# Fitting a minibinder to a Pseudomonas DUF2384 protein

The starting design is a 90-residue minibinder that lays its first and third helices against a DUF2384 domain-containing protein from Pseudomonas monteilii.

Starting design: MEEKILKFFRKIRKLFRKAIEEGNPEEAFKEARSFMKEVKKEIKDEDDLELLKAMIAYGFRAHFKHGNRASEEESEELMERMKEILKEFQ

Target: MDHSERVWLLAEQVLGDKVKAAIWLSLPRADFDGCSAAEILGERNGCQRVIELLERLLNEHAGCTALAKATALH

Backbone model:
Amino acid sequence: MDHSERVWLLAEQVLGDKVKAAIWLSLPRADFDGCSAAEILGERNGCQRVIELLERLLNEHAGCTALAKATALH
Amino acid sequence: MEEKILKFFRKIRKLFRKAIEEGNPEEAFKEARSFMKEVKKEIKDEDDLELLKAMIAYGFRAHFKHGNRASEEESEELMERMKEILKEFQ
């Protein structure tokens, strides 16, 4: 079962620390029609939407890290 | 505790959104200032308080810059008023 605690843990994993996770959760997003992730967590299916977004970012982070290493050879 | 931090953030955001929609921010900022005093009494853990302060500072700042329904002048004024409220948490 998805909980807000799960969202916090995943955000911390993606962003690297708890303060950055809190900041990310507070930022308004176009994906959420101007609402922040923290705001939609109180809505129906809000936790799932935020988890899916964070999992997408985690995959992109891994890809960006690999790309950054390749470019650092210059 | 995380749930309480999110609940406080959502309430403060609701008050601020009301100020923008009504064009009368004075009353909303007054309520926000009073609410932040209550939050400071209820959140004793410095780490938890720091998380909430960060959420408020960045969430409100980004809202004014990206989701702005007010003029640029009004947005800057509202941001300055929010900074004054957050000063009590610095």
């Amino acid at each position: 079962m998805d909980h807000s605690e799960r969202v916090w843990l995943l955000a911390e994993q993606v962003l690297g620390d708890k303060v950055k996770a809190a900041i990310w959760l507070s930022l308004p997003r176009a994906d959420f029609d101007g609402c922040s992730a923290a705001e939609i967590l109180g809505e129906r299916n809000g936790c799932q939407r935020v988890i899916e977004l964070l999992e997408r970012l985690l995959n992109e982070h891994a890809g960006c890290t690999a790309l950054a290493k390749a470019t650092a050879l210059h | 505790m995380e749930e309480k931090i999110l609940k406080f953030f959502r309430k403060i955001r609701k008050l601020f959104r009301k100020a923008i929609e009504e064009g009368n921010p004075e009353e909303a900022f007054k309520e926000a200032r009073s609410f932040m005093k209550e939050v400071k009494k209820e959140i004793k853990d410095e780490d938890d308080l720091e998380l909430l302060k960060a959420m408020i500072a960045y969430g409100f700042r980004a809202h004014f810059k990206h989701g702005n329904r007010a003029s640029e002048e009004e947005s800057e004024e509202l941001m300055e008023r929010m900074k004054e409220i957050l000063k009590e948490f610095q």

Binder helix 1 meets target S4, W8, A38 and E39 with a mixture of nonpolar and charged side chains. Helix 3 runs along the target helix bearing K18 through S26 and reaches P28 in the following loop. All structures and outcomes here come from computer predictions of the interface, and none is measured.

Each trial modifies the best design so far, called the reference, and is compared with it. Substitutions are always in the binder.

## 1. A62V

Binder A62, in helix 3, rests against target P28. What happens when valine adds nonpolar bulk here?

By the model, the design is less likely to bind, and it has no reliable placement on the target. Valine's branched side chain may crowd the loop or suit the helix less well than alanine.

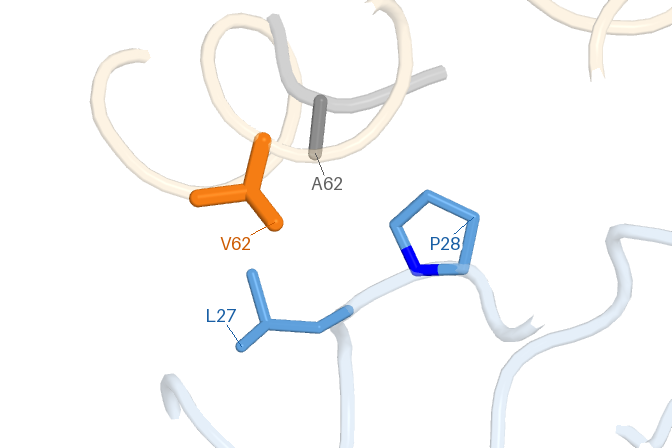
A62V beside target L27 and P28, with the old side chain gray, the new one orange and target residues blue. Only one of the repeated predictions is pictured each time, with dashes for its possible hydrogen bonds; a bond that most other predictions lack is treated as absent in the text.

## 2. E2R

In helix 1, E2 lies against target W8 and forms a salt bridge with K18. What does reversing its charge do?

The model finds this design more likely to bind, so E2R enters the reference. R2 still lies against W8, adds a backbone hydrogen bond with it and forms a salt bridge with target E12. Binder R10 also reaches target G42. These gains apparently outweigh the nearby positive charge of K18 and the loss of binder E3's hydrogen bond to target S4.

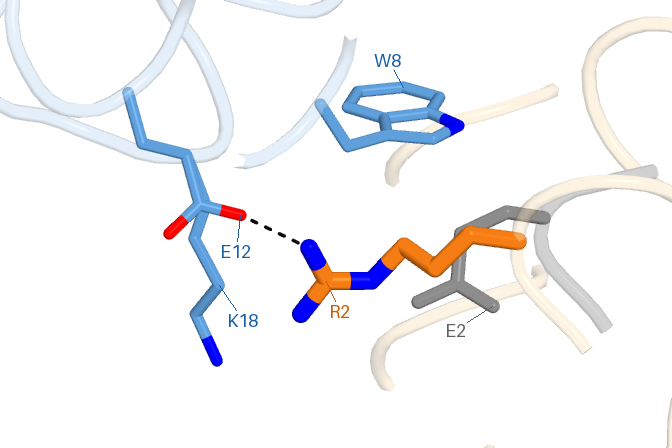
E2R among target W8, E12 and K18.

## 3. M55Q

M55, in helix 3, touches target A22 and S26 and has a backbone hydrogen bond with S26. Can glutamine, similar in length but polar, take its place?

Predicted binding becomes far less likely, with no dependable arrangement of the complex. An amide may be costly to bury where methionine's flexible, nonpolar chain fits.

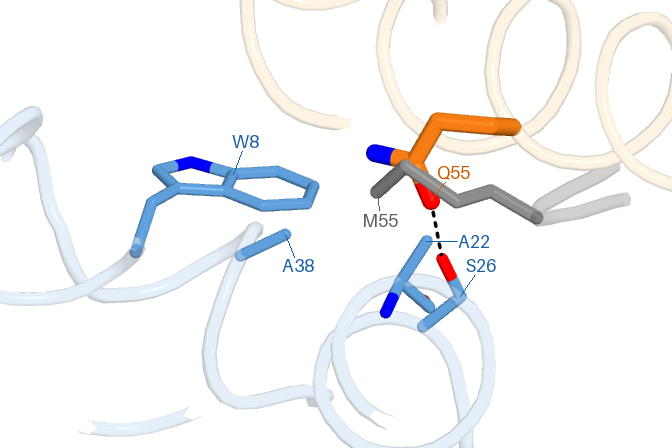
M55Q with target W8, A22, S26 and A38.

## 4. R2Q

Binder R2 contacts target W8 and pairs with E12, but sits near the like charge of K18. How does neutral glutamine compare?

It leaves the design less likely to bind in the model, and the binder's position is uncertain. Glutamine avoids the repulsion but can form neither arginine's salt bridge nor the original glutamate's, which may explain the decline.

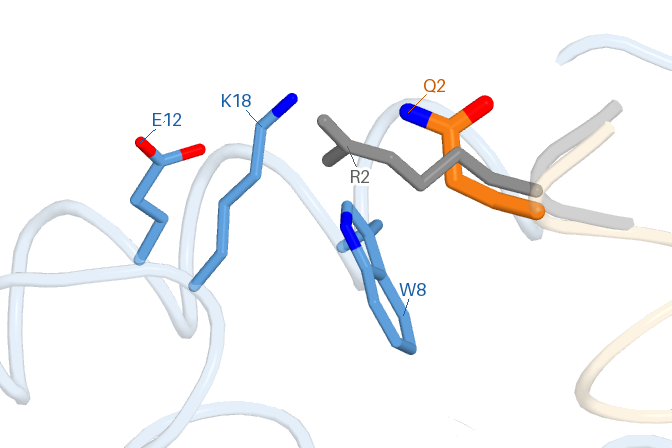
R2Q near target W8, E12 and K18.

## 5. M55L + H66M

Along helix 3, M55 meets target A22 and S26, while H66 touches P28. What if leucine and methionine, respectively, fill these places?

The pair is far less likely to bind, by the model, which settles on no clear complex. Position 55 may need methionine's shape as well as its nonpolar character, but H66M could also be responsible.

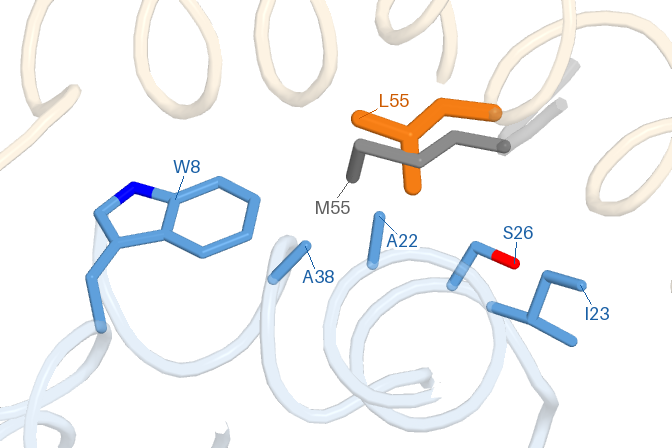
M55L overlaid on the reference pose, near target A22, I23 and S26.

## 6. R2K + L51F

R2 engages target W8 and E12, and L51 in helix 3 nestles against target K18, V19 and A22. How do a lysine at 2 and an aromatic ring at 51 fare together?

The computed chance of binding falls sharply, and no new contacts can be assigned with confidence. Lysine keeps the charge but lacks arginine's flat, hydrogen-bonding end group, while phenylalanine may be too bulky. This trial cannot separate the effects.

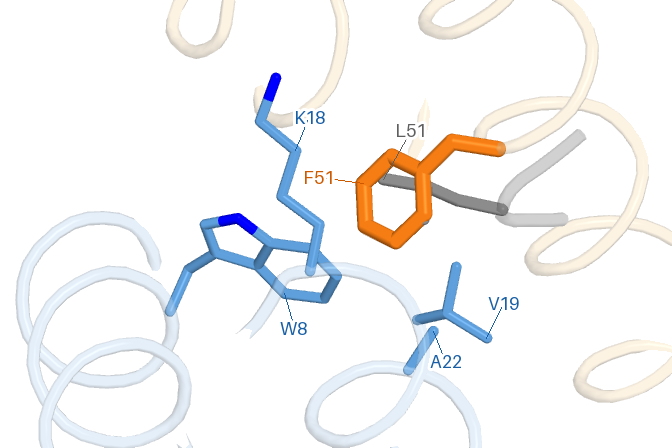
L51F with target W8, K18, V19 and A22.

## 7. L6R

L6, in helix 1, sits against target W8, A38 and L41. What follows from placing a long, positive arginine there?

The design is far less likely to bind, and the model cannot place it reliably. Those target residues form a nonpolar patch, where burying a charge is probably expensive.

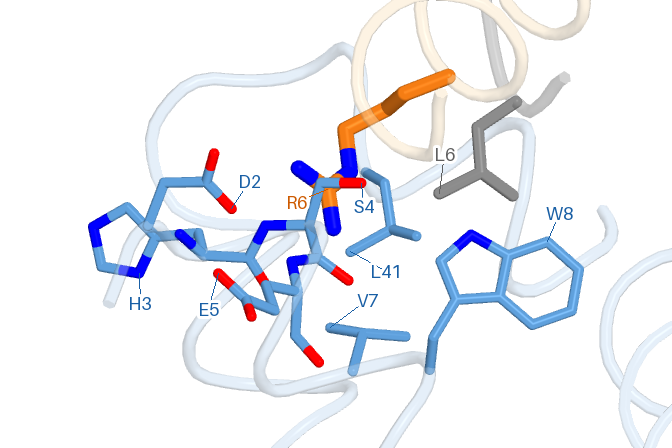
L6R overlaid on the reference pose, near target S4, V7, W8 and L41.

## 8. L6E + R17E

L6 covers that same patch, and R17, farther along helix 1, forms a salt bridge with target E39. What if both become glutamate?

Binding is far less likely by the model, with no trustworthy pose. Binder E6 would put a charge on nonpolar surface, and E17 could repel target E39. Either may contribute, although the result agrees with trial 7 in suggesting that charge is unwelcome at position 6.

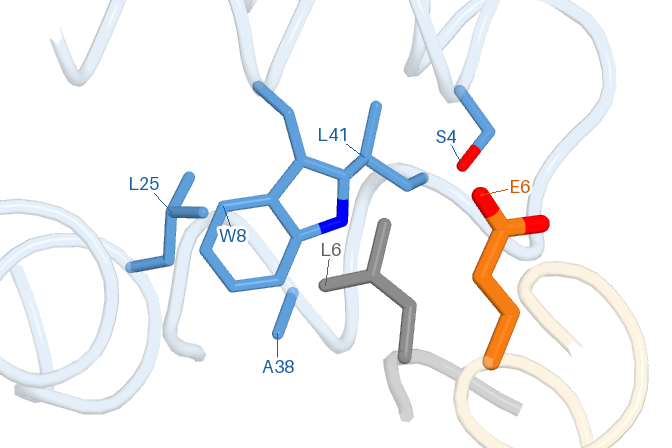
L6E overlaid on the reference pose, near target W8, L25, A38 and L41.

## 9. L51V

Binder L51 contacts target K18, V19 and A22. Does a smaller nonpolar side chain serve as well?

With valine, the design is predicted to be less likely to bind, and its placement is unresolved. Valine may fall short of the surface that leucine reaches, and it favors helices less.

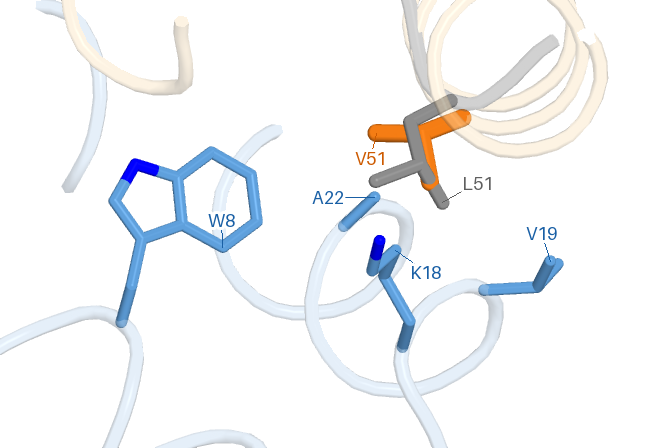
L51V beside target W8, K18, V19 and A22.

## 10. L51F

Phenylalanine now replaces L51 against target K18, V19 and A22, with binder R2 intact. What does the ring do alone?

The model rates the design far less likely to bind and finds no convincing fit. L51F is thus enough for a drop like that in trial 6, leaving the effect of R2K unknown. With smaller and larger replacements both losing ground, the site seems matched to leucine's size and shape.

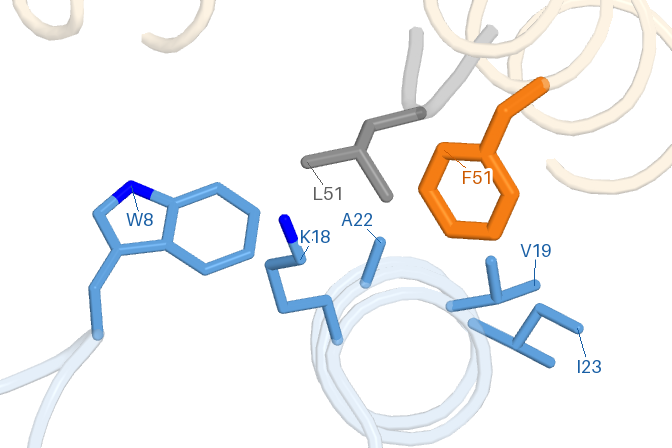
L51F overlaid on the reference pose, near target K18, V19, A22 and I23.

## 11. V39A

Binder V39 belongs to helix 2 and has no consistent contact with the target. Does trimming it to alanine matter?

By the model, binding becomes more likely, and V39A joins E2R in the reference. A39 also stays out of the interface, but binder E3 regains its hydrogen bond to target S4. The contacts offer no direct explanation, though alanine may stabilize helix 2 or let the helices settle differently.

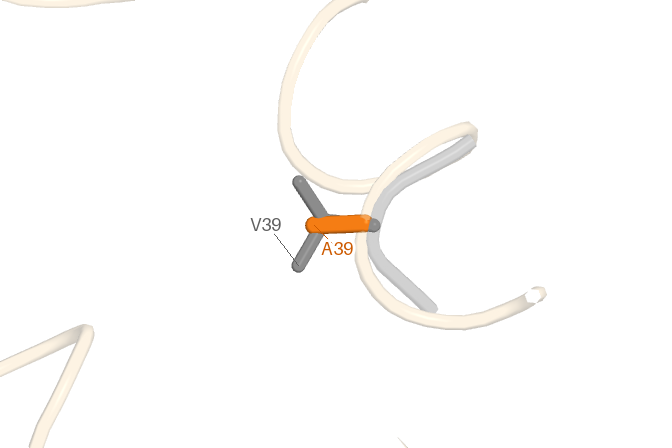
V39A, with no target residue close enough to draw.

## 12. F9Y + D47E

F9, in helix 1, lies against target S26 and A38, while D47, in helix 3, makes no lasting target contact. What comes of adding a hydroxyl to the first and lengthening the second?

Together they make predicted binding more likely, and both are carried forward. Y9 keeps the ring's contacts and adds a hydrogen bond to the backbone of S26. E47 forms a salt bridge with target K18, plausibly through its longer reach. Either or both could account for the gain.

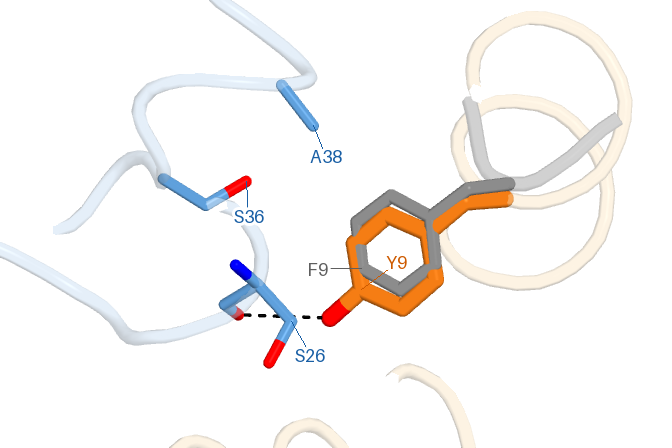
F9Y beside target S26, S36 and A38.

## 13. I5L + A62S

I5, in helix 1, touches target W8, and binder A62 touches P28. How does the interface respond to differently branched leucine and small, polar serine?

This variant is less likely to bind, according to the model. L5 and S62 keep the same partners, but binder M55 loses a contact with target L25 that is present in the reference. A subtle shift in packing is possible, though it cannot be traced to one substitution.

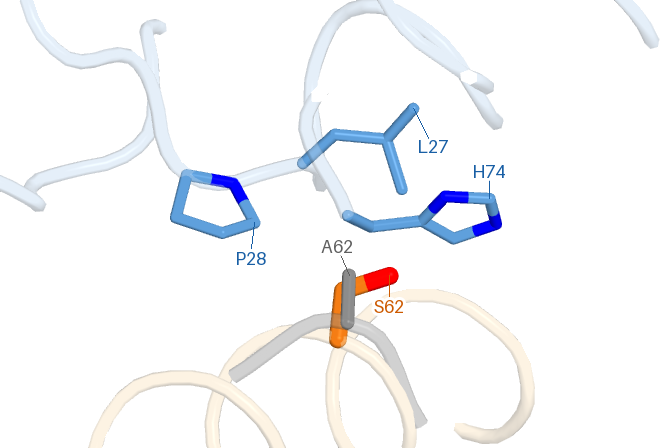
A62S with target L27, P28 and H74.

## 14. H63F

H63, in helix 3, hydrogen-bonds to the backbone of target S26 and rests on P28. Can a nonpolar ring do its job?

The modelled likelihood of binding drops. F63 cannot make the hydrogen bond and only grazes P28. Binder R13 and G59 gain hydrogen bonds with S26, but these apparently do not make up for histidine's combination of polarity and fit.

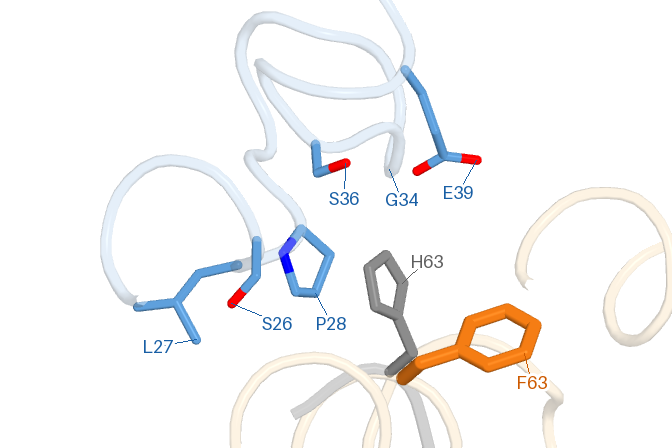
H63F near target S26, L27, P28 and G34.

## 15. Y9T + G59F

Y9 covers target S26 and A38 and bonds to the S26 backbone, while G59, in helix 3, just brushes S26. What if position 9 shrinks to threonine as 59 grows to phenylalanine?

The resulting design is far less likely to bind, and its predicted pose is unreliable. Removing tyrosine could leave a gap, and a ring in place of glycine could collide with the target. Their shares of the loss are unknown.

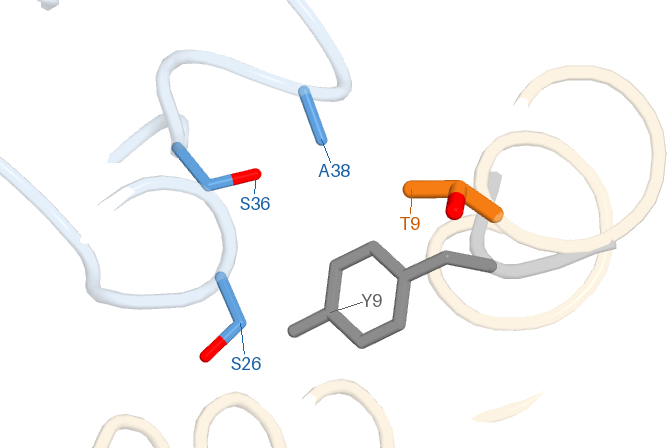
Y9T overlaid on the reference pose, near target S26, S36 and A38.

## 16. Y9Q

Binder Y9 offers both a ring against target S26 and A38 and a hydrogen bond to the S26 backbone. Is glutamine, which can hydrogen-bond but has no ring, sufficient?

By the model, binding is far less likely, and no well-defined complex emerges. Since both phenylalanine and tyrosine support an interface, aromatic packing appears to be this position's main contribution.

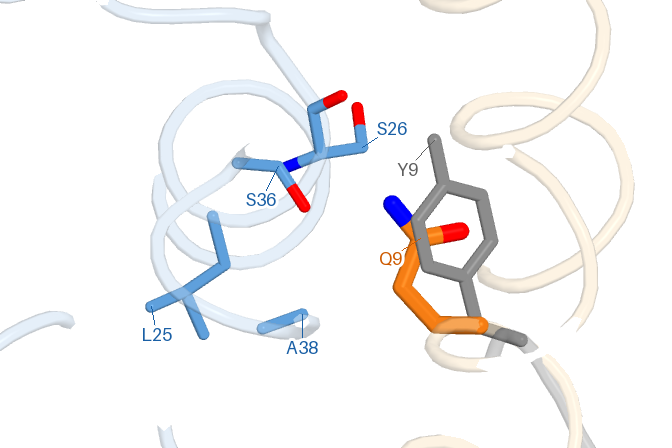
Y9Q with target L25, S26, S36 and A38.

## 17. E3D

E3, near the start of helix 1, touches target S4 and hydrogen-bonds to it. What changes when the same charge sits on a shorter side chain?

The design comes out less likely to bind in the prediction. D3 loses the hydrogen bond and scarcely reaches S4, although binder R2 gains contact with target K18. Glutamate's extra length seems to matter here.

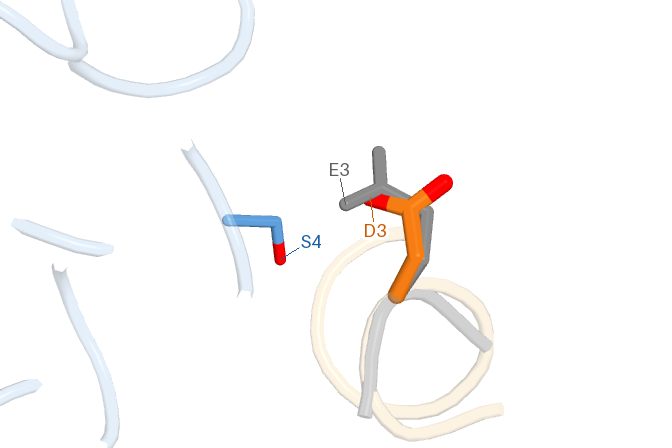
E3D beside target S4.

## 18. R10K + R61Q

R10, in helix 1, hydrogen-bonds to the backbone of target A38 and lies along A38, E39 and G42. R61, in helix 3, has no regular target partner. What do lysine at 10 and glutamine at 61 bring?

They make the design far less likely to bind, by the model. K10 still touches A38 and E39 but loses the hydrogen bond and the G42 contact, while binder E47 gains packing against target K18. The losses suggest that arginine's broad end group matters, though an indirect effect of R61Q remains possible.

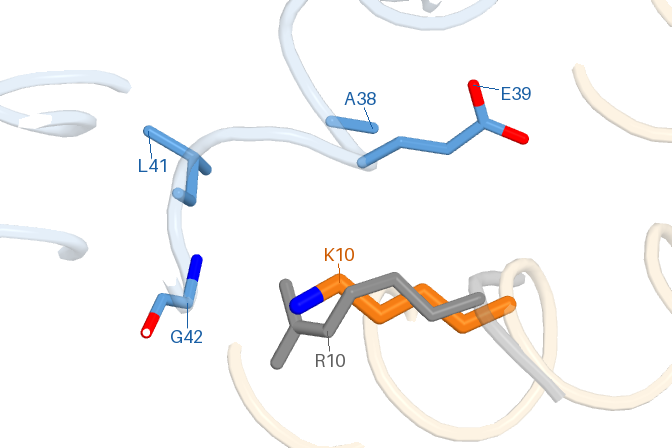
R10K with target A38, E39, L41 and G42.

## 19. H66R

H66, in helix 3, makes only glancing contact with target P28 and G34 in the reference. How does a longer, positive arginine fare by this loop?

The model judges the design more likely to bind, and H66R is kept. R66 now rests against both P28 and G34. It shows no salt bridge, so reach and packing are the likelier explanation.

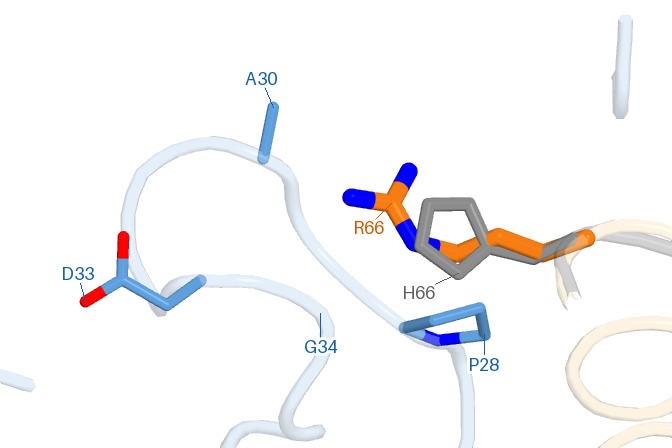
H66R beside target P28, A30, D33 and G34.

## The resulting design

The best design carries E2R + F9Y + V39A + D47E + H66R. By the model, it is far more likely to bind than the starting design, and its interface is predicted with confidence.

Final sequence: MREKILKFYRKIRKLFRKAIEEGNPEEAFKEARSFMKEAKKEIKDEEDLELLKAMIAYGFRAHFKRGNRASEEESEELMERMKEILKEFQ

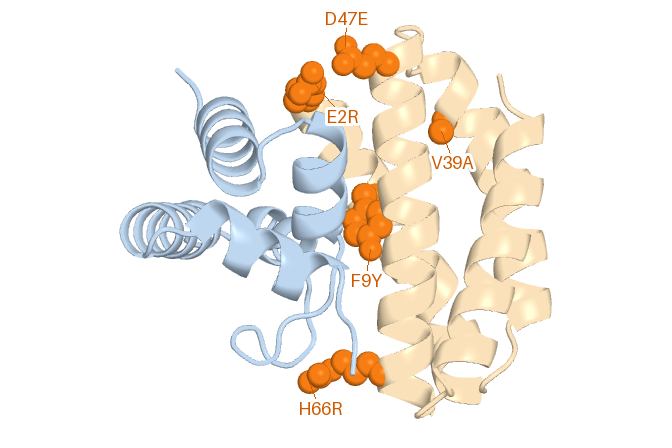
The whole final complex, with the target pale blue, the binder pale orange and side chains that differ from the start as orange spheres.

## What this target wants from a binder

The predictions favor a closely fitted, mostly nonpolar center. That means leucine at binder position 6 against target W8, an aromatic ring at 9 over S26 and A38, leucine at 51 against K18, V19 and A22, and methionine at 55 against A22, L25 and S26.

Around this center, they favor polar side chains that reach specific partners: binder R2 to target W8 and E12, E3 to S4, R10 to the A38 backbone and H63 to the S26 backbone. Binder R13 retains its salt bridge with target E39. Y9 and E47, favored as a pair, add links to target S26 and K18. At the target's P28 loop, the preference is for small alanine at 62 and long arginine at 66. Alanine at binder position 39 also helps, from outside the interface.

The predictions argue against charge at 6, losing the ring at 9, resizing 51, glutamine at 2 or 55, shortening 3, valine at 62 and a nonpolar ring at 63. Even substitutions within one chemical class can lower the predicted likelihood of binding, so length and shape deserve as much attention as charge and polarity.